Recognition of a putative gamma-glutamylcyclotransferase from Flavobacteriaceae by a small designed protein

One tyrosine gives this site its character. It stands near the end of a target helix, between a threonine and a glutamate, and offers a binder both a broad aromatic face and a polar backbone. Around it lie a patch of small and greasy helix residues, several more tyrosines, and two arginines that carry positive charge. The target is a putative gamma-glutamylcyclotransferase from Flavobacteriaceae, and the sequence shown may be only one domain of it. The binder is a minibinder of 89 residues. Structures and outcomes alike were computed from modelled complexes of the two proteins; nothing here was measured.

Target sequence: MSSIHYIFSYGTLIDDRVQKALFHRSLENTPDVLPGYRIAEKKMYGRYLVVERTGNPQDSVPGYALAVKEEELTIADTYEGESYERITVKLKSGINAWLYVETGSR

Starting binder sequence: RRNVEARLYLDESDRAVLEIIIDGRRYLFYFDEASREFVSEDDDSSVEIEEDDDGVLSILFRDPRGRIYVFFVFFEPDGDPTAEEARPN

Co-folded model of the target and the binder:
Amino acid sequence: MSSIHYIFSYGTLIDDRVQKALFHRSLENTPDVLPGYRIAEKKMYGRYLVVERTGNPQDSVPGYALAVKEEELTIADTYEGESYERITVKLKSGINAWLYVETGSR
Amino acid sequence: RRNVEARLYLDESDRAVLEIIIDGRRYLFYFDEASREFVSEDDDSSVEIEEDDDGVLSILFRDPRGRIYVFFVFFEPDGDPTAEEARPN
């Protein structure tokens, strides 16, 4: 059995149709909250969302913890593309999850 | 407005064509009856297509550089099919 990882998503990875296109299955998901971040919209080359660390303890991002196999992380990385990189964060539930942030933003 | 478009139509020879436009670049895929897949004749790009129970197609497009895009294609009763990208995060 491969290891189970969590991706915290606030975007299109939550969509079952995206999951089936990428992973050929539906992922188990659980509502959760990412504290200390805000969603921002970038308007360069269209519109896409990023999360920004704010340092304000009252800021949070609602979303879902998606359960993926270790090998599926590579697929998710390719889908998110070079504009994003992933870091480990701790969700309000206590789950450690991967979070995609804008490359170079930390 | 949008930097990504997808269209599905028949050409002059009644071949089904999937056209994807990303940032002004055009990618064409033709339906191959033998394989029952849409195939690029122009470059190394590829598509994978799944159909849900409602007849909505989910298209995974891989460009020649290996980037992945996902599109949904919706068939309208009285109009042309429409498409929209599932944008990353």

The tyrosine is Y79 of the target. In the starting model, binder residues I68 and V70, on strand 7, lay against it, and so did P88 in the C-terminal tail. The backbones of A86 and R87 hydrogen-bonded to it as well. Nearby, binder L60 and V70 covered target L22, binder F72 rested on target R17, and binder E50 hydrogen-bonded to target H24. At the end of the tail, binder N89 met target Y10, E80 and Y84. This design was the first template. Each trial below made one edit to the template of the moment, and an edit was carried forward only if the model favored it.

Trial 1. The edit was R67Q, on strand 7 of the binder. It was predicted to be harmless, neither better nor worse than the template, and it was not carried forward. R67 had only grazed target G81 and E82. In its place, Q67 used its side chain to hydrogen-bond to the backbone of target T78 and Y79. Glutamine is polar but uncharged, so it suits exposed backbone; the gain was perhaps offset by giving up a positive charge close to E82.

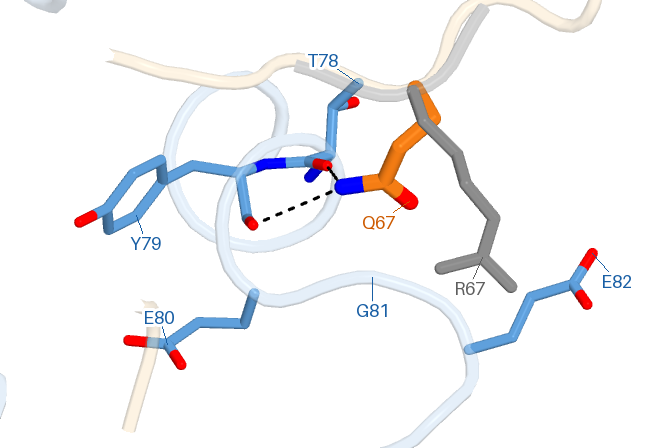
Close-up of R67Q, with the old side chain in gray, the new one in orange, and target residues T78, Y79, E80, G81 and E82 in blue. Only one of the repeated predictions is pictured each time, with dashes for its possible hydrogen bonds; only those that persist from model to model count as bonds in the text.

Trial 2. The edit was L60I, on strand 6 of the binder. It was expected to reduce affinity, and the template stayed as it was. L60 had been lying against target L22, one greasy side chain on another. The isoleucine variant gave no model firm enough to trust, so its contacts cannot be compared. Isoleucine is as greasy as leucine but branches closer to the backbone, and that difference in shape may have mattered here.

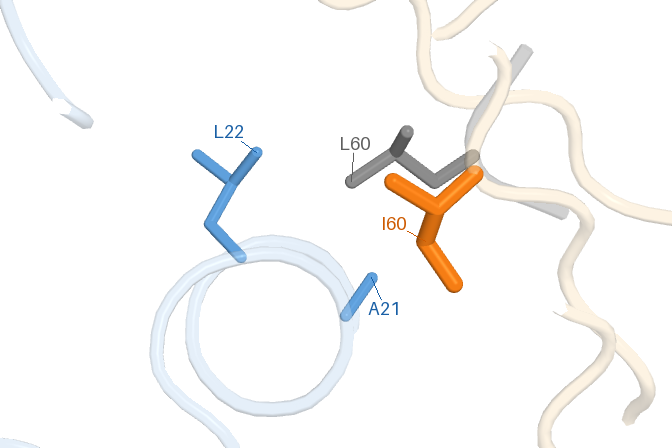
Close-up of L60I, with target residues A21 and L22.

Trial 3. The edit was R87P, in the binder's C-terminal tail. This variant was predicted to bind more tightly, and P87 became part of the template. The backbone hydrogen bonds from position 87 to target T12 and Y79 were present before and after, so the arginine side chain had not been needed for them. The neighboring P88 also came to rest against target Y84. Proline is stiffer than other residues, which may have helped hold the tail in its bound shape.

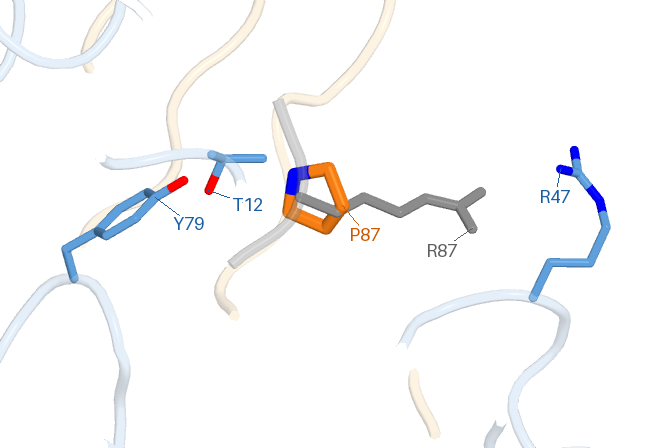
Close-up of R87P, with target residues T12, R47 and Y79.

Trial 4. The edit was L60F, at the strand 6 position already seen in trial 2. By the model it was less likely to bind, and L60 was kept. The leucine had again been covering target L22. As with isoleucine, the phenylalanine variant produced no dependable model, so what it touched is unknown. Phenylalanine is larger than leucine and may have been too bulky for the space beside L22.

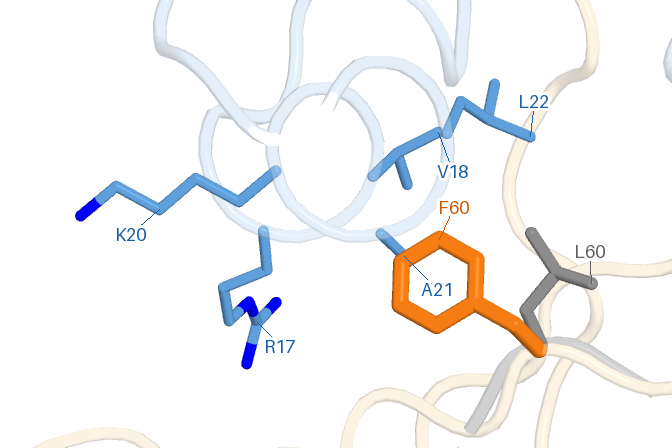
Close-up of L60F, the variant laid onto the earlier design's pose, with target residues R17, V18, K20, A21 and L22.

Trial 5. The edit was P87E, which put a flexible, negatively charged residue at the tail position changed in trial 3. It was predicted to bind more weakly than the template, so P87 remained. The proline's backbone had hydrogen-bonded to both target T12 and Y79; the glutamate's backbone kept only the bond to T12. The loss fits the idea that a stiff residue serves this position better than a flexible one, though that remains an inference.

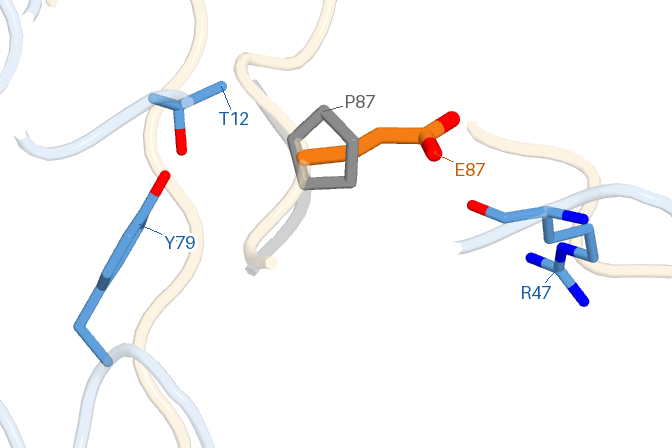
Close-up of P87E, with target residues T12, R47 and Y79.

Trial 6. The edit was N89L, at the last residue of the binder. It was predicted to make no real difference, and N89 was kept. In the template the asparagine side chain hydrogen-bonded to target S9 and sat against G11, while its backbone bonded to E80 and Y84. The leucine instead lay against three target tyrosines, Y10, Y84 and Y100, with backbone hydrogen bonds to S9 and E80. Greasy contact with the tyrosines may have made up for the lost polar contact.

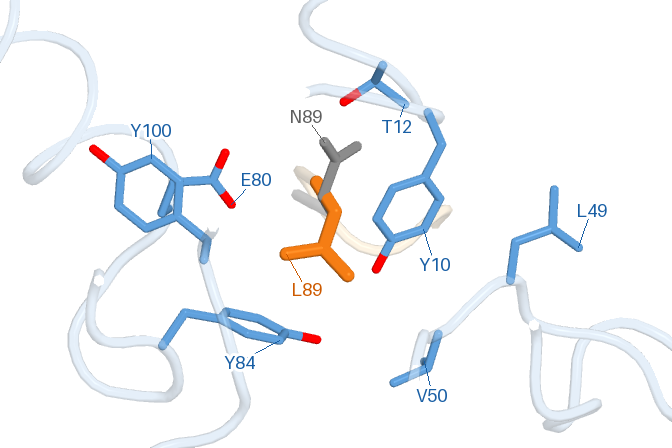
Close-up of N89L, with target residues Y10, T12, L49, V50, E80, Y84 and Y100.

Trial 7. The edit was D52N, on strand 5 of the binder. It was expected to enhance affinity, and N52 entered the template. D52 had made only slight contact with target R17, whereas N52 lay firmly against it. Charge alone would have favored the aspartate beside an arginine, so it does not account for this result. The fuller contact is the one visible clue.

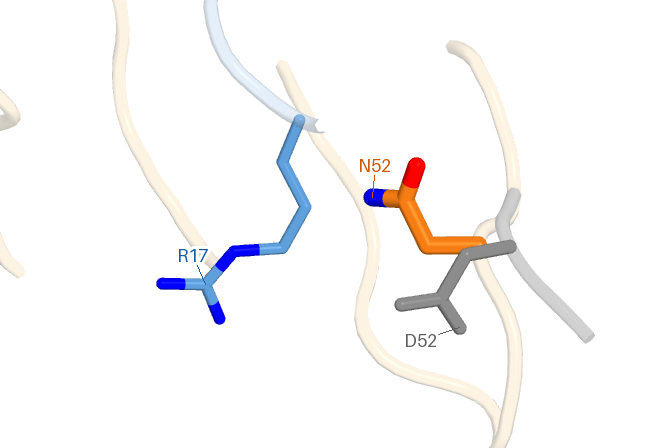
Close-up of D52N, with target residue R17.

Trial 8. The edit was R1T, at the first residue of the binder. It was predicted to be helpful, and T1 was carried forward. R1 had brushed past target Y45, G46, Y48, S83 and E102 without settling on any of them; T1 rested against Y45. Binder R2 joined it there, and two salt bridges appeared, from binder D54 to target R17 and from binder E85 to target R47. Binder V70 lost its contact with target A21. Removing a positive charge from the neighborhood of R47 may have eased repulsion.

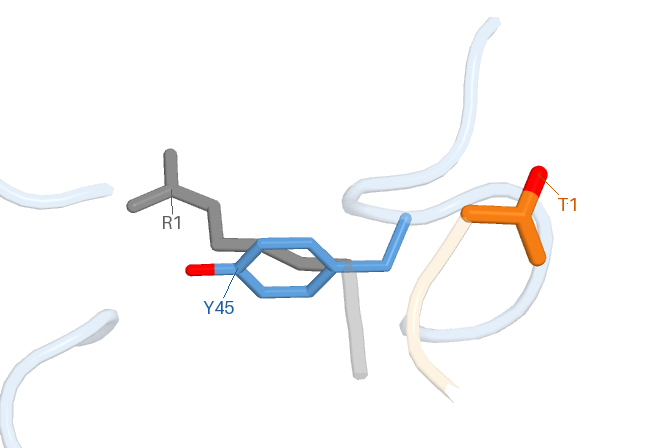
Close-up of R1T, the old binder laid onto the new pose, with target residue Y45.

Trial 9. The edit was N3E, on strand 1 of the binder. It was predicted to be harmful, and N3 stayed. Neither residue made lasting contact with the target, so any effect had to be indirect. Binder E85 no longer lay against target Y48. At binder N89, the side-chain bond to Y10 and a backbone pairing with T12 gave way to a backbone bond to Y10, contact with G11, and a side-chain bond to the backbone of T12. These shifts do not clearly explain the result.

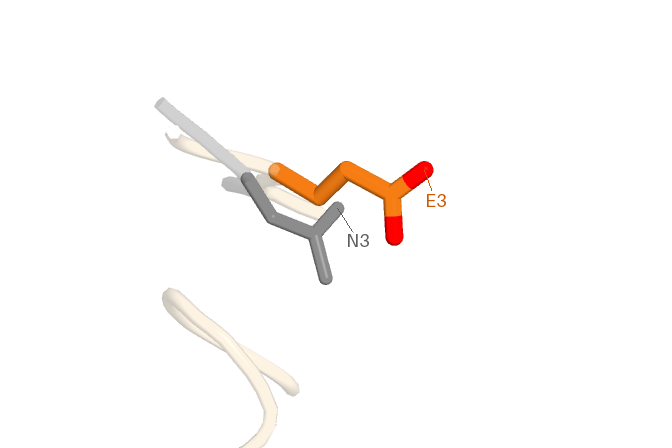
Close-up of N3E, where no target residue is near enough to be drawn.

Trial 10. The edit was R67Q once more, now on a template that also held P87, N52 and T1. This time it was expected to reduce affinity, so R67 was kept. The arginine had only skimmed target T78, and the glutamine side chain again hydrogen-bonded to the backbone of T78 and Y79. Elsewhere, binder E85 lost its contact with target Y48, and binder N89 lost its backbone pairing with T12. The new polar contacts may not have repaid those losses.

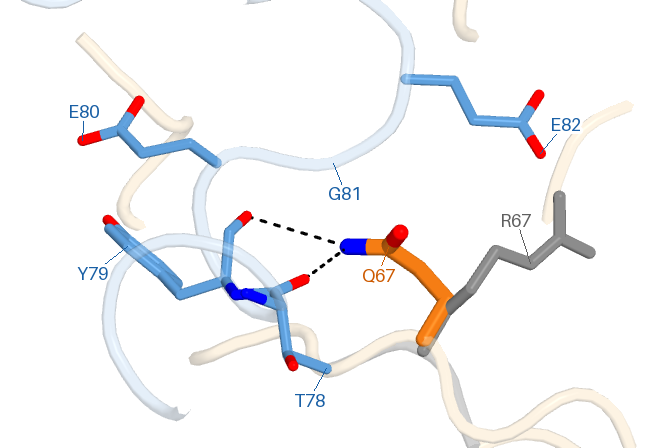
Close-up of R67Q on the later template, with target residues T78, Y79, E80, G81 and E82.

Trial 11. The edit was A6K, on strand 1 of the binder. It was predicted to be very harmful, and A6 was retained. Position 6 had no lasting contact with the target in either form. The damage appeared at a distance: binder R2 left target Y45, and binder E85 lost both its salt bridge with R47 and its hydrogen bond to Y48. Lysine is much longer than alanine and carries a charge, which may have disturbed the binder itself.

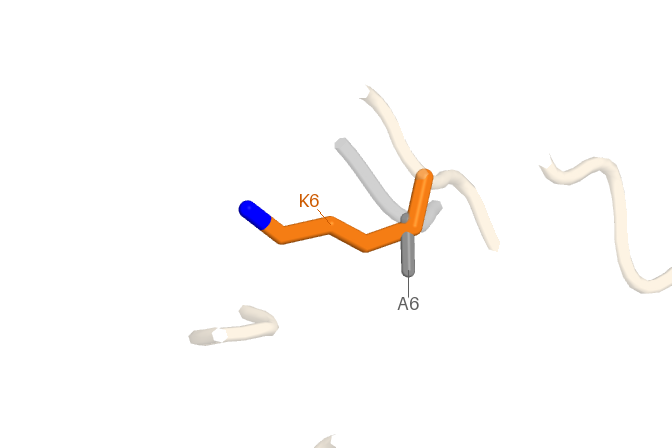
Close-up of A6K, where no target residue is near enough to be drawn.

Trial 12. The edit was E48M, on strand 5 of the binder. The model made this variant far less likely to bind, and E48 was kept. Both the glutamate and the methionine made only passing contact with target H24. The one other recorded change was the loss of the hydrogen bond between binder N89 and target Y10. So large a predicted drop is not explained by these contacts.

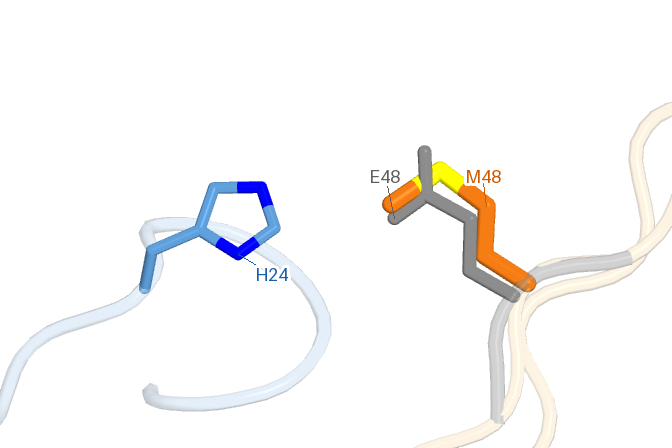
Close-up of E48M, with target residue H24.

Trial 13. The edit was F74M, on strand 7 of the binder. It was predicted to bind much more weakly, and F74 stayed in the template. The phenylalanine had made slight contact with target R17, while the methionine settled against Y45. That new contact came with losses: binder R2 left Y45, binder D54 lost its salt bridge with R17, and binder F72 no longer touched V18. Methionine is greasy but not aromatic, and may not have filled the phenylalanine's place.

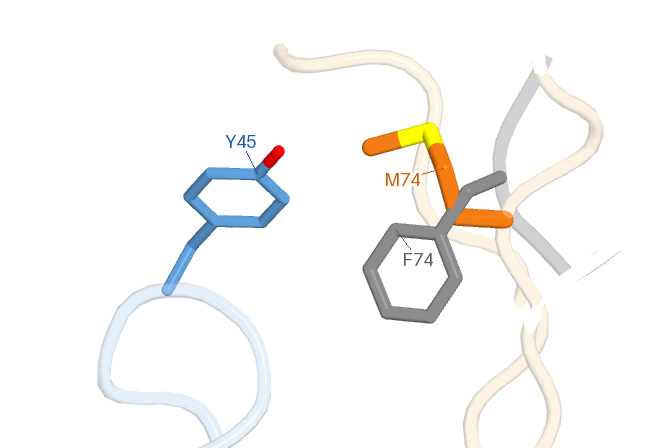
Close-up of F74M, the old binder laid onto the new pose, with target residue Y45.

Trial 14. The edit was V56I, on strand 6 of the binder. It was expected to reduce affinity sharply, and V56 was retained. Valine and isoleucine alike made only light contact with target R17. Binder N89 gained a backbone hydrogen bond to Y84, but binder R2 lost Y45, and the salt bridges from D54 to R17 and from E85 to R47 both disappeared. Isoleucine is slightly larger than valine, and the extra bulk may have shifted the binder's fit.

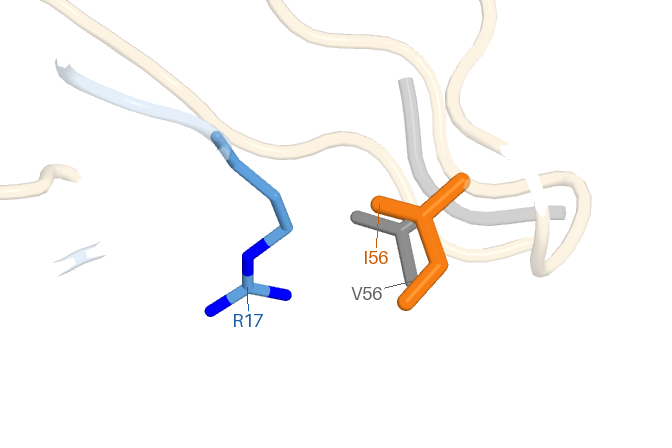
Close-up of V56I, with target residue R17.

Trial 15. The edit was I68P, on strand 7 of the binder. It was predicted to be severely harmful, and I68 was kept. The isoleucine had covered both target T78 and Y79; the proline reached only Y79. Binder L60, on the neighboring strand 6, also lost its contact with target L22. Proline is smaller than isoleucine and generally fits poorly within a strand, which may explain both changes.

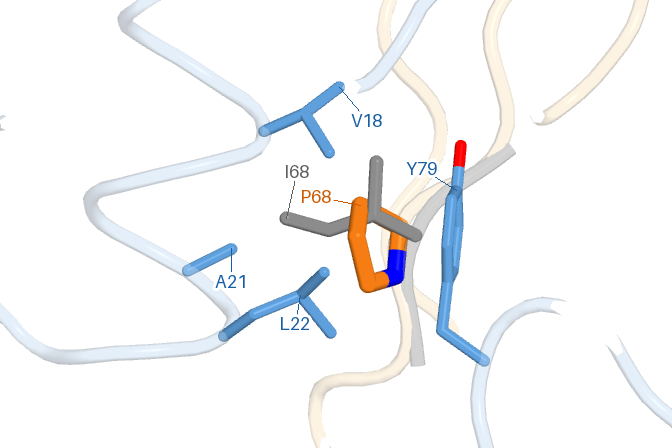
Close-up of I68P, the old binder laid onto the new pose, with target residues V18, A21, L22 and Y79.

Trial 16. The edit was V4A, on strand 1 of the binder. It was predicted to be harmful, and V4 was kept. The valine had lain against target R47, but the alanine made no lasting contact with the target. Binder E85 also lost its hydrogen bond to target Y48 and its packing there. Alanine is probably too small to cover the arginine as valine did.

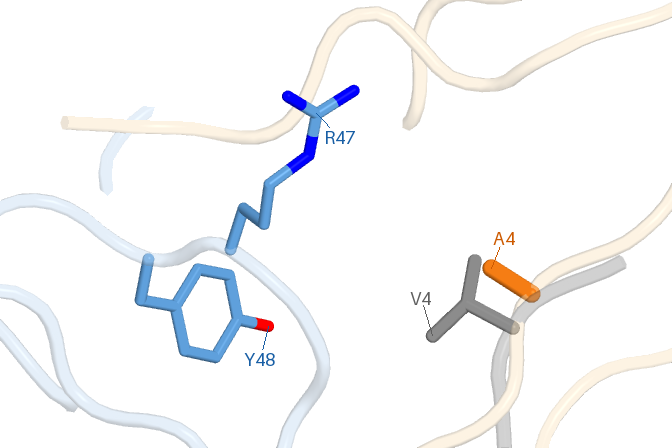
Close-up of V4A, with target residues R47 and Y48.

The best design overall was therefore the one formed in trial 8, carrying R87P, D52N and R1T. It was predicted to bind far more tightly than the starting design.

Final binder sequence: TRNVEARLYLDESDRAVLEIIIDGRRYLFYFDEASREFVSEDDDSSVEIEENDDGVLSILFRDPRGRIYVFFVFFEPDGDPTAEEAPPN

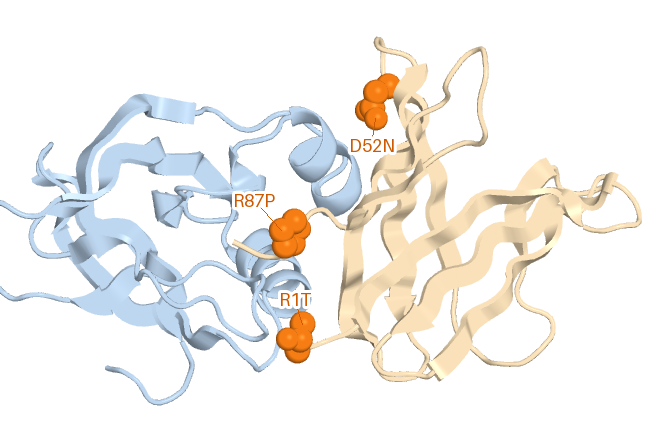
The whole final complex, target in pale blue and binder in pale orange, with the side chains that differ from the start shown as orange spheres.

What this target wants from a binder, as far as the predictions go, begins with the tail that runs past Y79. There they favor proline at position 87 over both arginine and glutamate, with the backbones of residues 86 and 87 bonded to Y79 and that of 87 also bonded to T12. P88 adds contact with Y79, E80 and Y84. Position 89 looked tolerant, since asparagine and leucine came out alike, but leucine was tried only on an earlier template.

The greasy center wants side chains of the right shape. The predictions favor leucine at 60, against L22, over isoleucine and phenylalanine, though neither variant gave a trustworthy model. They favor isoleucine over proline at 68, against T78 and Y79. V70 and F72 complete this surface in the final model but were never varied.

The arginines take both greasy and charged partners. The predictions favor valine over alanine at 4, against R47, and asparagine over aspartate at 52, against R17. In the final model D54 forms a salt bridge with R17, and E85 forms one with R47. Neither acid was tested directly, and D52N warns that a negative charge near an arginine is not always an advantage. At position 1, threonine against Y45 was preferred to arginine.

Some things are best avoided. Q67 gained hydrogen bonds in both of its trials, yet was neutral in one and harmful in the other, so an added bond is no guarantee of tighter binding. The predictions also favor leaving N3, A6, E48, V56 and F74 alone: they touch the target lightly or not at all, yet every edit tried there was expected to weaken binding, most of them severely.